Engineer: The target is an ACB domain-containing protein from Oppiidae, possibly just one domain of it: MTTSAEQRFEAAVRVIRALPKSGHYKPTDELRLQFYAYYKQATDGPNTTKKPAFYDLVGKYKWEAWSRLGDTSREEAMEGYVRVFVESLKNMMVAEEDRDVFEPLAPFKEYLPDQSQQEV

The starting binder is a nanobody, numbered sequentially like the target: EVQLQASGGGLVQAGGSLRLSCAASRSIKNILVMGWYRQAPGKQRELVASISLGGITAYPDSVKGRFAISRDNAENTVYLQMNSLKPEDTAVYYCNTQSVDEPKFWGQGTQVTVSS

Co-folded model of the target and the binder:
Amino acid sequence: MTTSAEQRFEAAVRVIRALPKSGHYKPTDELRLQFYAYYKQATDGPNTTKKPAFYDLVGKYKWEAWSRLGDTSREEAMEGYVRVFVESLKNMMVAEEDRDVFEPLAPFKEYLPDQSQQEV
Amino acid sequence: EVQLQASGGGLVQAGGSLRLSCAASRSIKNILVMGWYRQAPGKQRELVASISLGGITAYPDSVKGRFAISRDNAENTVYLQMNSLKPEDTAVYYCNTQSVDEPKFWGQGTQVTVSS
Repeated sequence: MTTSAEQRFEAAVRVIRALPKSGHYKPTDELRLQFYAYYKQATDGPNTTKKPAFYDLVGKYKWEAWSRLGDTSREEAMEGYVRVFVESLKNMMVAEEDRDVFEPLAPFKEYLPDQSQQEV
Repeated sequence: EVQLQASGGGLVQAGGSLRLSCAASRSIKNILVMGWYRQAPGKQRELVASISLGGITAYPDSVKGRFAISRDNAENTVYLQMNSLKPEDTAVYYCNTQSVDEPKFWGQGTQVTVSS
């Protein structure tokens, strides 16, 4: 059975995957690590994998970000992903060109916080 | 995507110092990791220094204490200070950027030759 948290999570993942790389939404690597960690916790649970090799630099930071979530539950991780996604949208509300970034959200705005209703 | 230009290589006597520069075509402020690698003839490319977004550096034991990486976000440049150079440090040196969920971007190499 799909929960409200799961519905919002899946919508957020779908939007993020659809965002153009050349658009005005340009998350920092810190934000990308948060998306990665919450996604992994939500889909795979707590991190039980071995720490990556010394030379796997990005893999090490991704591993550490996931590990910090500890025993965070599946539903809490889904909520965390959505929360981070909503926070990232606040950075886009100052640019008028970001209207196209919000087009994929129109069918799913009922699953997102009210801030998706604001002029971007 | 970012374009990287490595420079500062050359010939130096053992015990000497050299500073490599890696200039980026766009801001490096939010790039997770910048790295310096080297490749000697017949060997695999190896990491010699990395610096994270938060300024955390890492080095293999072979260069620790002799090499220092730094980044200047205002100039979009990463540096590698190499001290107490040894003939085994002779290699082509490359810089790169590494980000979450993006390809690595590599600079052109610069040759470092350390004579005995």

Where do they meet?

Analyst: At a mostly helical site, where target Asp29, Glu30, Arg32 and Lys62 supply charges and Leu33, Leu57, Val58, Tyr61 and a loop bearing Phe54 offer nonpolar surface. All structures and binding effects here are computed, not measured.

Engineer: The first round pairs Asn30→Gly in CDR1 with Ser99→Arg in CDR3. Asn30 rests on target Thr28, and Ser99 hydrogen-bonds to target Asp29. What happens?

Analyst: The pair is predicted to bind more tightly and becomes the running best. Gly30 only grazes target Asp29, while Arg99 forms a salt bridge with it. That pairing may outweigh repulsion from nearby target Arg32, though neither change is isolated.

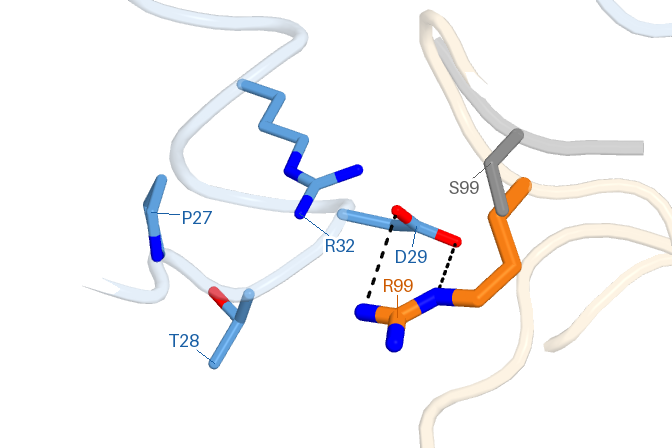
Ser99→Arg near target Asp29 and Arg32, with the old side chain gray, the new one orange and target residues blue. In every panel, a dashed line is a polar contact in that particular model; the description keeps to bonds found in a majority of the models.

Engineer: Next come Leu32→Trp and Asp101→Met. Leu32 sits against target Asp29, Leu33, Val58 and Tyr61, its backbone bonding to Asp29. Asp101, in CDR3, pairs with target Lys62.

Analyst: Predicted affinity is far lower, with no reliable placement of the binder. Tryptophan may be too bulky, and methionine cannot form the salt bridge.

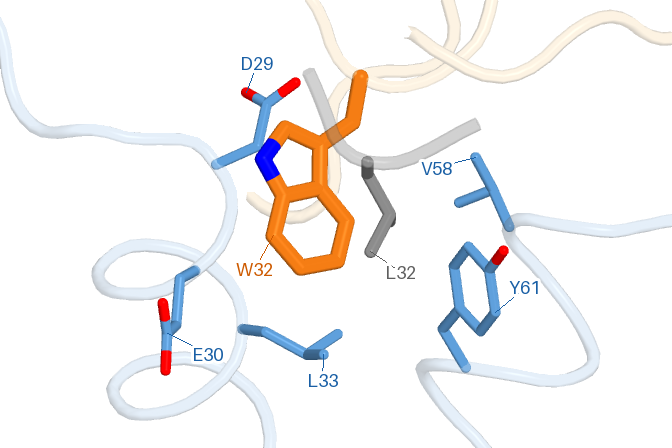
Leu32→Trp with target Asp29, Leu33, Val58 and Tyr61.

Engineer: What about Leu32→Phe alone, in that same CDR1 cluster?

Analyst: It is predicted to bind much more weakly, again with an uncertain pose. Phenylalanine is also hydrophobic, so the spot probably needs leucine's shape.

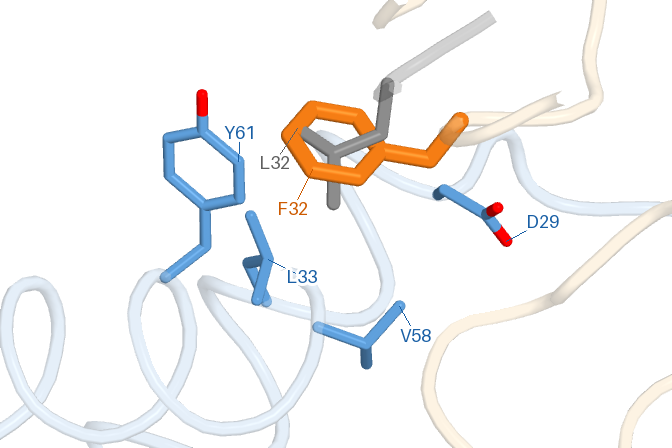
Leu32→Phe with target Leu33, Val58 and Tyr61.

Engineer: And Gln98→Val in CDR3? The glutamine just brushes target Asp29, Leu57 and Val58.

Analyst: That is expected to reduce affinity sharply, leaving no trustworthy pose. Such light contacts don't explain it; perhaps glutamine supports the loop's shape.

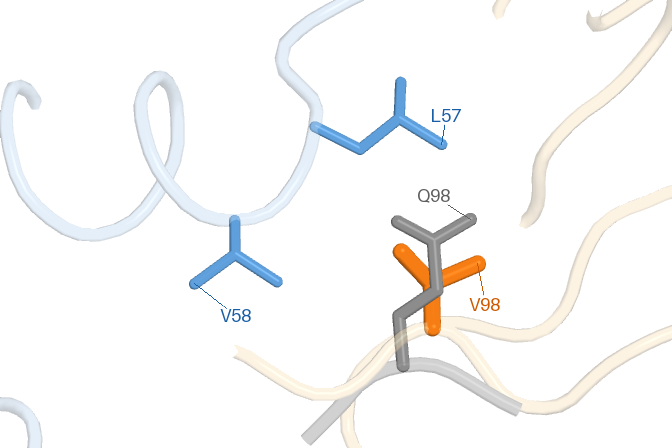
Gln98→Val, laid onto the earlier pose, near target Leu57 and Val58.

Engineer: In CDR2, Gly54 has no consistent target contact. How does Gly54→Tyr fare?

Analyst: Predicted affinity is higher, making this the running best. The ring lies against target Glu30 and Tyr61, probably covering unused surface. Binder Ser52 gains a hydrogen bond to that Tyr61, while binder Val33 loses touch with it.

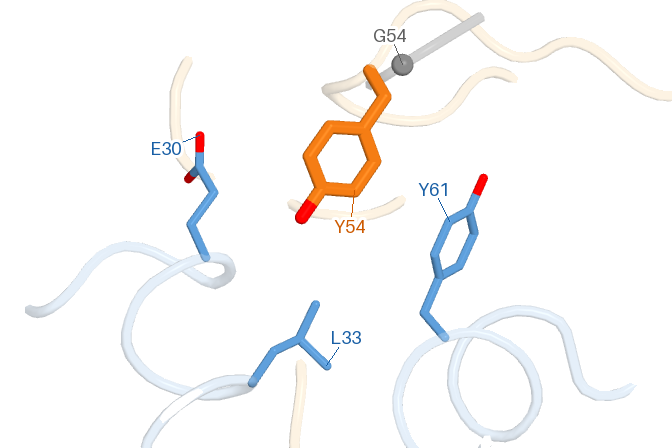
Gly54→Tyr beside target Glu30 and Tyr61.

Engineer: Now Val33→Lys with Tyr54→Ile. Val33, in CDR1, meets target Leu57, and Tyr54 covers target Glu30 and Tyr61.

Analyst: The pair is predicted to bind far more weakly, and its placement is doubtful. A charge beside nonpolar surface or the missing ring could be responsible.

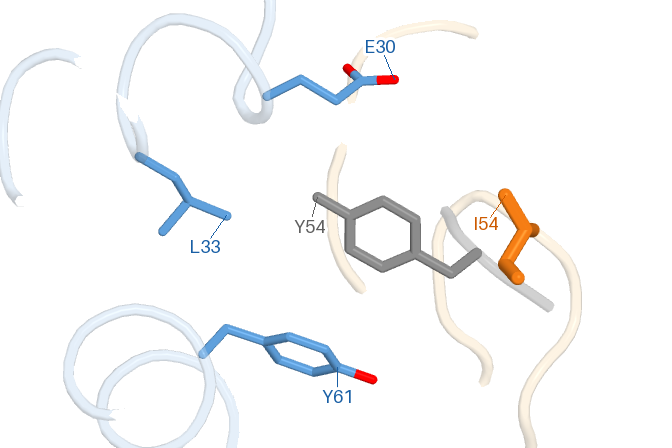
Tyr54→Ile, laid onto the earlier pose, near target Glu30 and Tyr61.

Engineer: Does Asp101→Phe matter, given the aspartate's salt bridge to target Lys62?

Analyst: Predicted affinity is essentially unchanged, so the running best stays. Phe101 leans on target Arg32 and Tyr36 instead, which may offset the lost bridge.

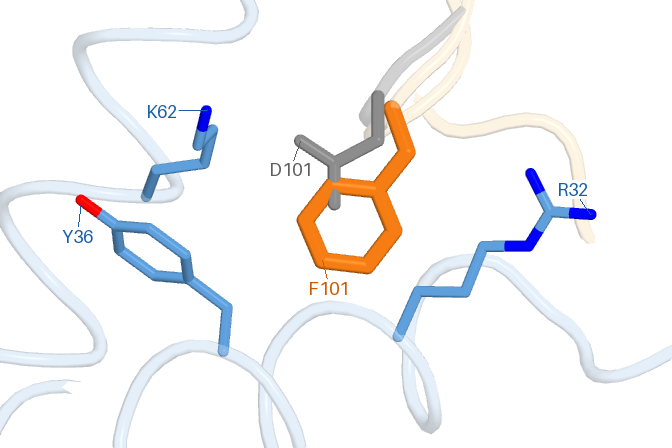
Asp101→Phe among target Arg32, Tyr36 and Lys62.

Engineer: Take Leu53→Asn with Gln98→Met. Leu53, in CDR2, touches target Glu30, while Gln98 skims target Asp29, Leu57 and Val58.

Analyst: Together they are expected to reduce affinity greatly. Met98 reaches target Val58, but Asn53 makes no lasting contact, and binder Val100 loses its backbone hydrogen bonds to target Asp29 and Arg32. Gains elsewhere apparently cannot compensate.

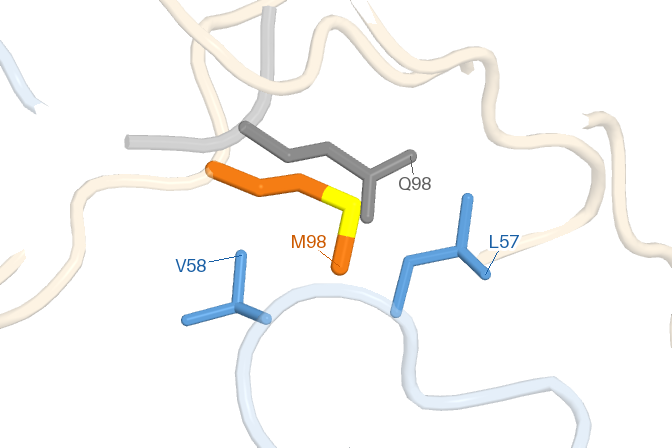
Gln98→Met near target Leu57 and Val58.

Engineer: How about Leu53→Phe with Arg99→Asp? Leu53 contacts target Glu30; Arg99 pairs with target Asp29 and bonds to the backbone of target Pro27.

Analyst: Predicted affinity is much lower, and no dependable pose emerges. Aspartate would face a like charge in target Asp29, though the phenylalanine may contribute too.

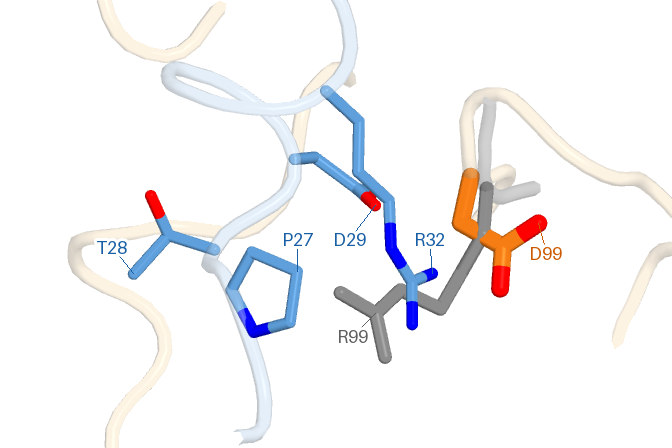
Arg99→Asp near target Pro27, Asp29 and Arg32.

Engineer: Then Gln98→Phe and Asp101→Tyr, replacing the light touch around target Val58 and the bridge to target Lys62?

Analyst: This variant is predicted to bind far more weakly, without a settled pose. Since position 101 tolerates phenylalanine, suspicion leans toward position 98, but that is unproven.

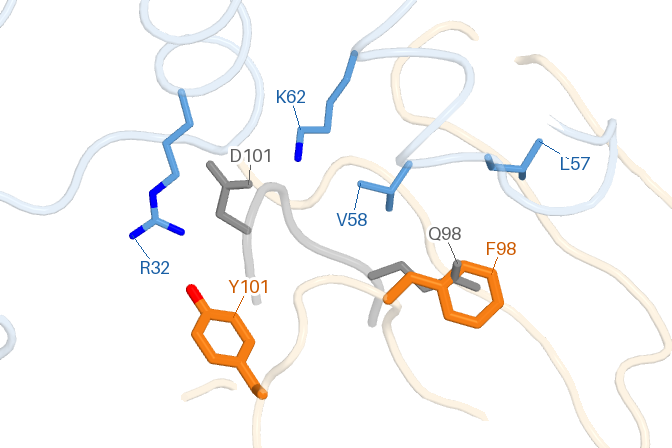
Gln98→Phe and Asp101→Tyr with target Arg32, Leu57, Val58 and Lys62.

Engineer: Ser50, in CDR2, hardly reaches target Leu57. What does Ser50→Gly do?

Analyst: It is expected to leave affinity about level and isn't kept. Glycine is similarly distant, and although neighbors pick up contacts with target Tyr55, Leu57 and Val58, the serine hydroxyl seems dispensable.

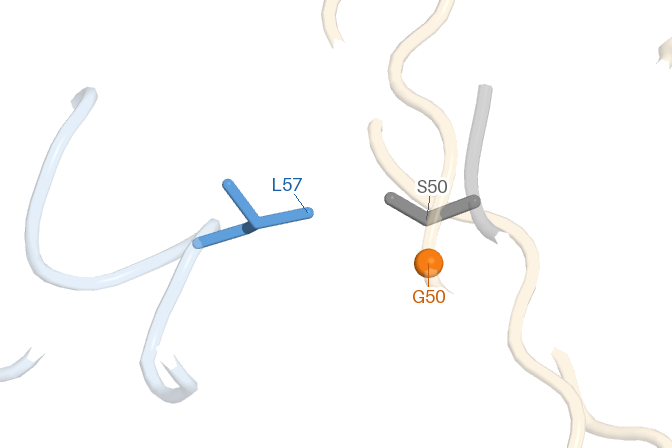
Ser50→Gly beside target Leu57.

Engineer: And Arg99→Tyr alone, where arginine engages target Asp29 and Pro27?

Analyst: Predicted affinity is far lower. Tyrosine only skims target Asp29 and Val58, and binder Val100 loses its backbone bond to target Arg32. This suggests arginine's polar contacts help anchor CDR3.

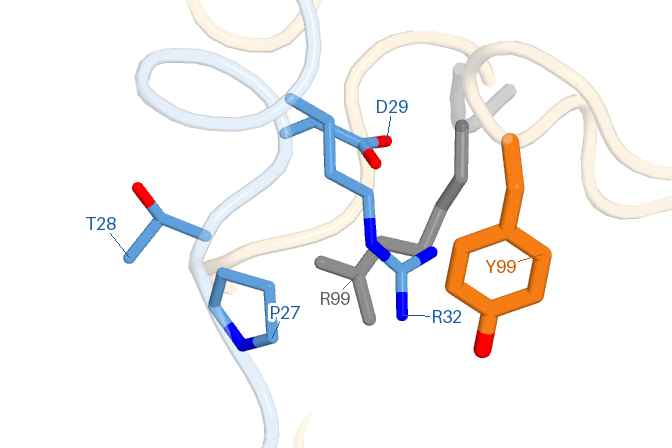
Arg99→Tyr near target Pro27, Asp29 and Arg32.

Engineer: This round has Leu32→Pro and Tyr54→Asp. Leu32 nestles among target Asp29, Leu33, Val58 and Tyr61; Tyr54 meets target Glu30 and Tyr61.

Analyst: They are expected to reduce affinity severely. The pose shifts, Pro32 touches only target Asp29, and Asp54 finds no stable partner. Proline lacks a backbone NH to donate, and target Glu30 may repel aspartate.

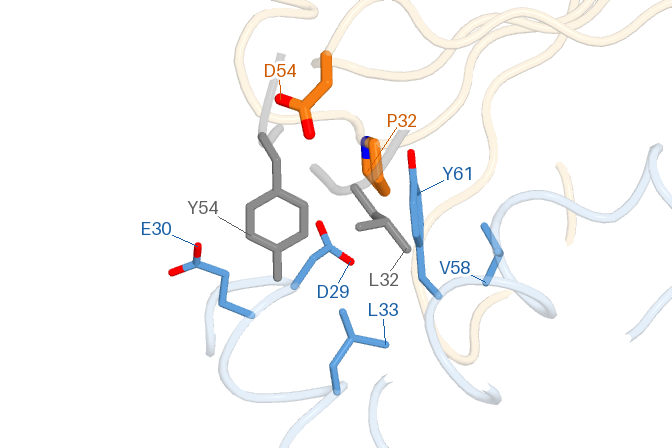
Leu32→Pro and Tyr54→Asp with target Asp29, Glu30, Val58 and Tyr61.

Engineer: What of Gly30→Tyr with Ser50→Thr? Gly30 shares a backbone hydrogen bond with target Asp29, and Ser50 grazes target Leu57.

Analyst: The pair is predicted to bind about equally well, so the running best stands. Tyr30 rests on target Thr28 and Thr50 on target Leu57, perhaps balancing the lost backbone bond.

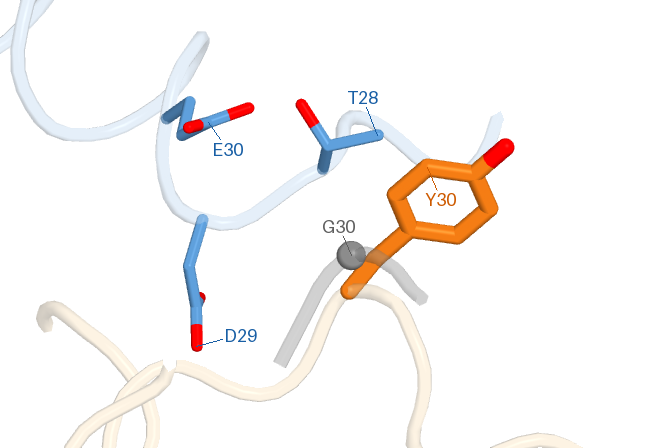
Gly30→Tyr near target Thr28 and Asp29.

Engineer: Consider Ile31→Tyr with Tyr54→Leu. Ile31, in CDR1, has only glancing contact with target Asp29, while Tyr54 lies against target Glu30 and Tyr61.

Analyst: Predicted affinity is much lower, with the pose unresolved. Leucine may be a poor substitute for the ring, or Tyr31 may disturb CDR1.

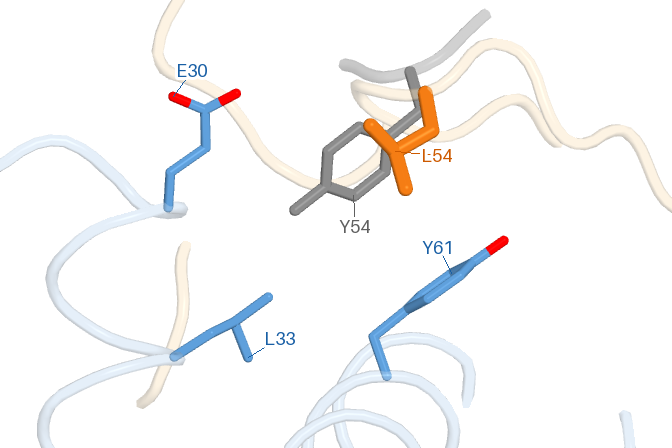
Tyr54→Leu near target Glu30 and Tyr61.

Engineer: Next, Ser50→Asn and Glu102→Leu. Ser50 brushes target Leu57, and Glu102, in CDR3, forms a salt bridge with target Arg32.

Analyst: These are expected to enhance affinity, and both join the running best. Asn50 contacts target Leu57 and hydrogen-bonds to the backbone of target Tyr55, while Leu102 lies along target Arg32. Binder Tyr54 gains a bond to target Glu30, though binder Arg99 and Val100 lose theirs to target Pro27 and Arg32. Asparagine's reach may help, but the credit can't be divided.

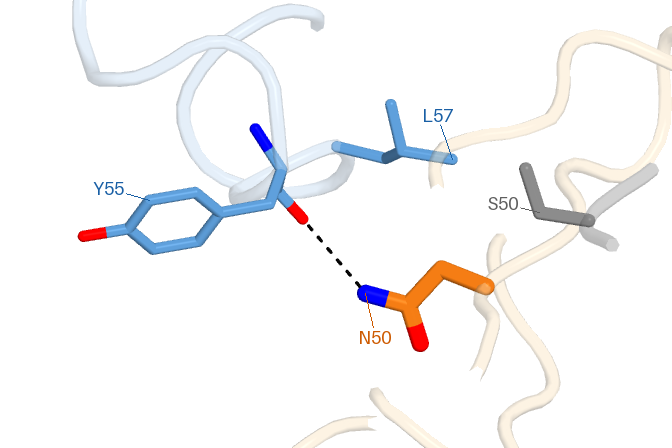
Ser50→Asn beside target Tyr55 and Leu57.

Engineer: How do Asp101→Arg and Leu102→Thr compare? The old residues engage target Lys62 and Arg32, respectively.

Analyst: The variant is predicted to bind more weakly and is set aside. Arg101 contacts target Tyr36, and Thr102 hydrogen-bonds to target Arg32. Adding positive charge near that arginine and lysine may cost something, as may losing leucine's packing.

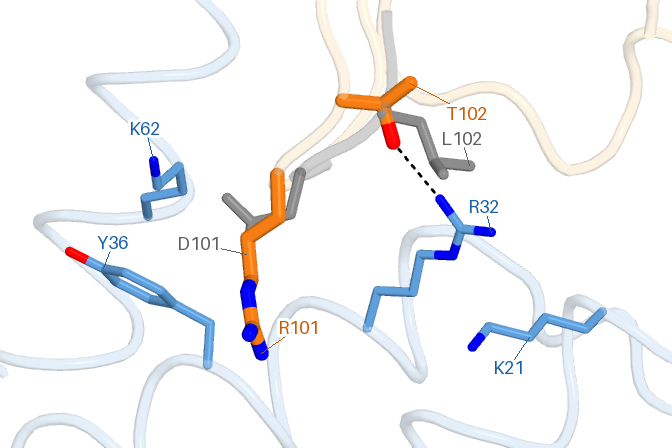
Asp101→Arg and Leu102→Thr with target Arg32, Tyr36 and Lys62.

Engineer: And Ile56→Leu in CDR2? Isoleucine lightly touches target Leu57 and Tyr61.

Analyst: Predicted affinity hardly moves, so isoleucine stays. Leucine settles against target Leu57 and Lys60, apparently an even trade.

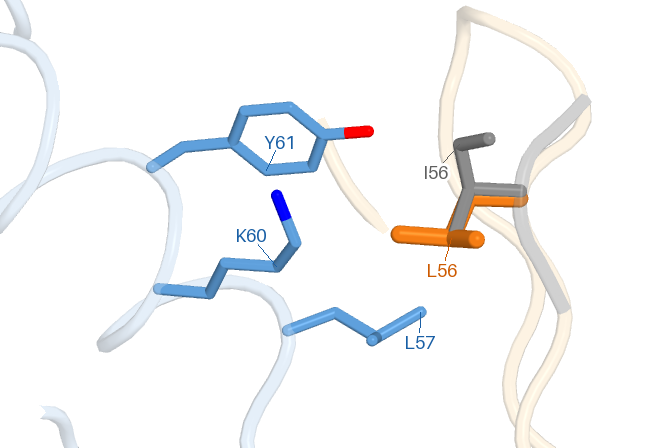
Ile56→Leu near target Leu57, Lys60 and Tyr61.

Engineer: What about Leu32→Gly with Arg99→Lys? Both old residues engage target Asp29, and Leu32 also meets target Leu33, Val58 and Tyr61.

Analyst: They are expected to reduce affinity drastically, and no credible pose remains. Lysine keeps the charge, so stripping away leucine's side chain is the likelier cause, though lysine is never tested alone.

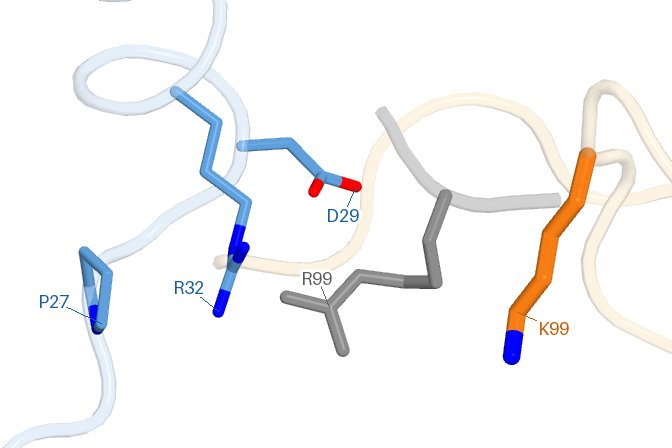
Arg99→Lys, laid onto the earlier pose, near target Asp29 and Arg32.

Engineer: Which design is best overall?

Analyst: The one carrying Asn30→Gly, Ser50→Asn, Gly54→Tyr, Ser99→Arg and Glu102→Leu. It is predicted to bind far more tightly than the start, with a confidently modelled interface: EVQLQASGGGLVQAGGSLRLSCAASRSIKGILVMGWYRQAPGKQRELVANISLYGITAYPDSVKGRFAISRDNAENTVYLQMNSLKPEDTAVYYCNTQRVDLPKFWGQGTQVTVSS

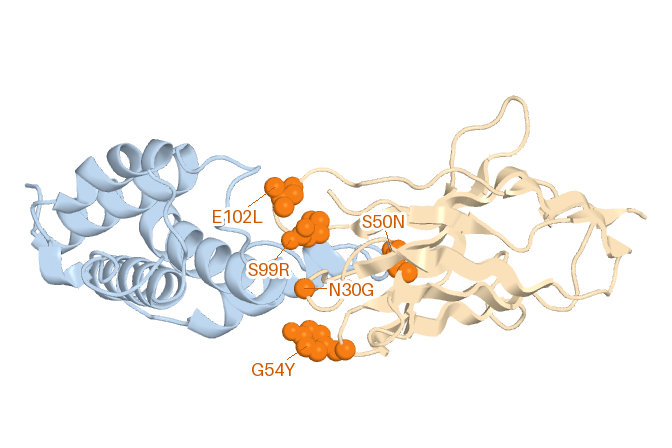
The final complex, target pale blue and binder pale orange, with side chains that differ from the start as orange spheres.

Engineer: So what does this target want from a binder?

Analyst: The predictions favor surrounding target Asp29 with arginine at binder position 99 and backbone hydrogen bonds from Gly30, Leu32 and Val100. They favor leucine at 32, fitted against target Leu33, Val58 and Tyr61, and tyrosine at 54, covering target Glu30 and Tyr61. Binder Asn50, reaching the backbone of target Tyr55, and Leu102, along target Arg32, are favored as a pair. Positions 30, 50, 56 and 101 allow some variety.

They argue against a ring at 32 or 99, and against replacing binder Gln98 despite its faint contacts. On evidence from paired changes only, also avoid glycine or proline at 32, lysine at 33, losing the ring at 54, and acidic side chains facing target Asp29 or Glu30.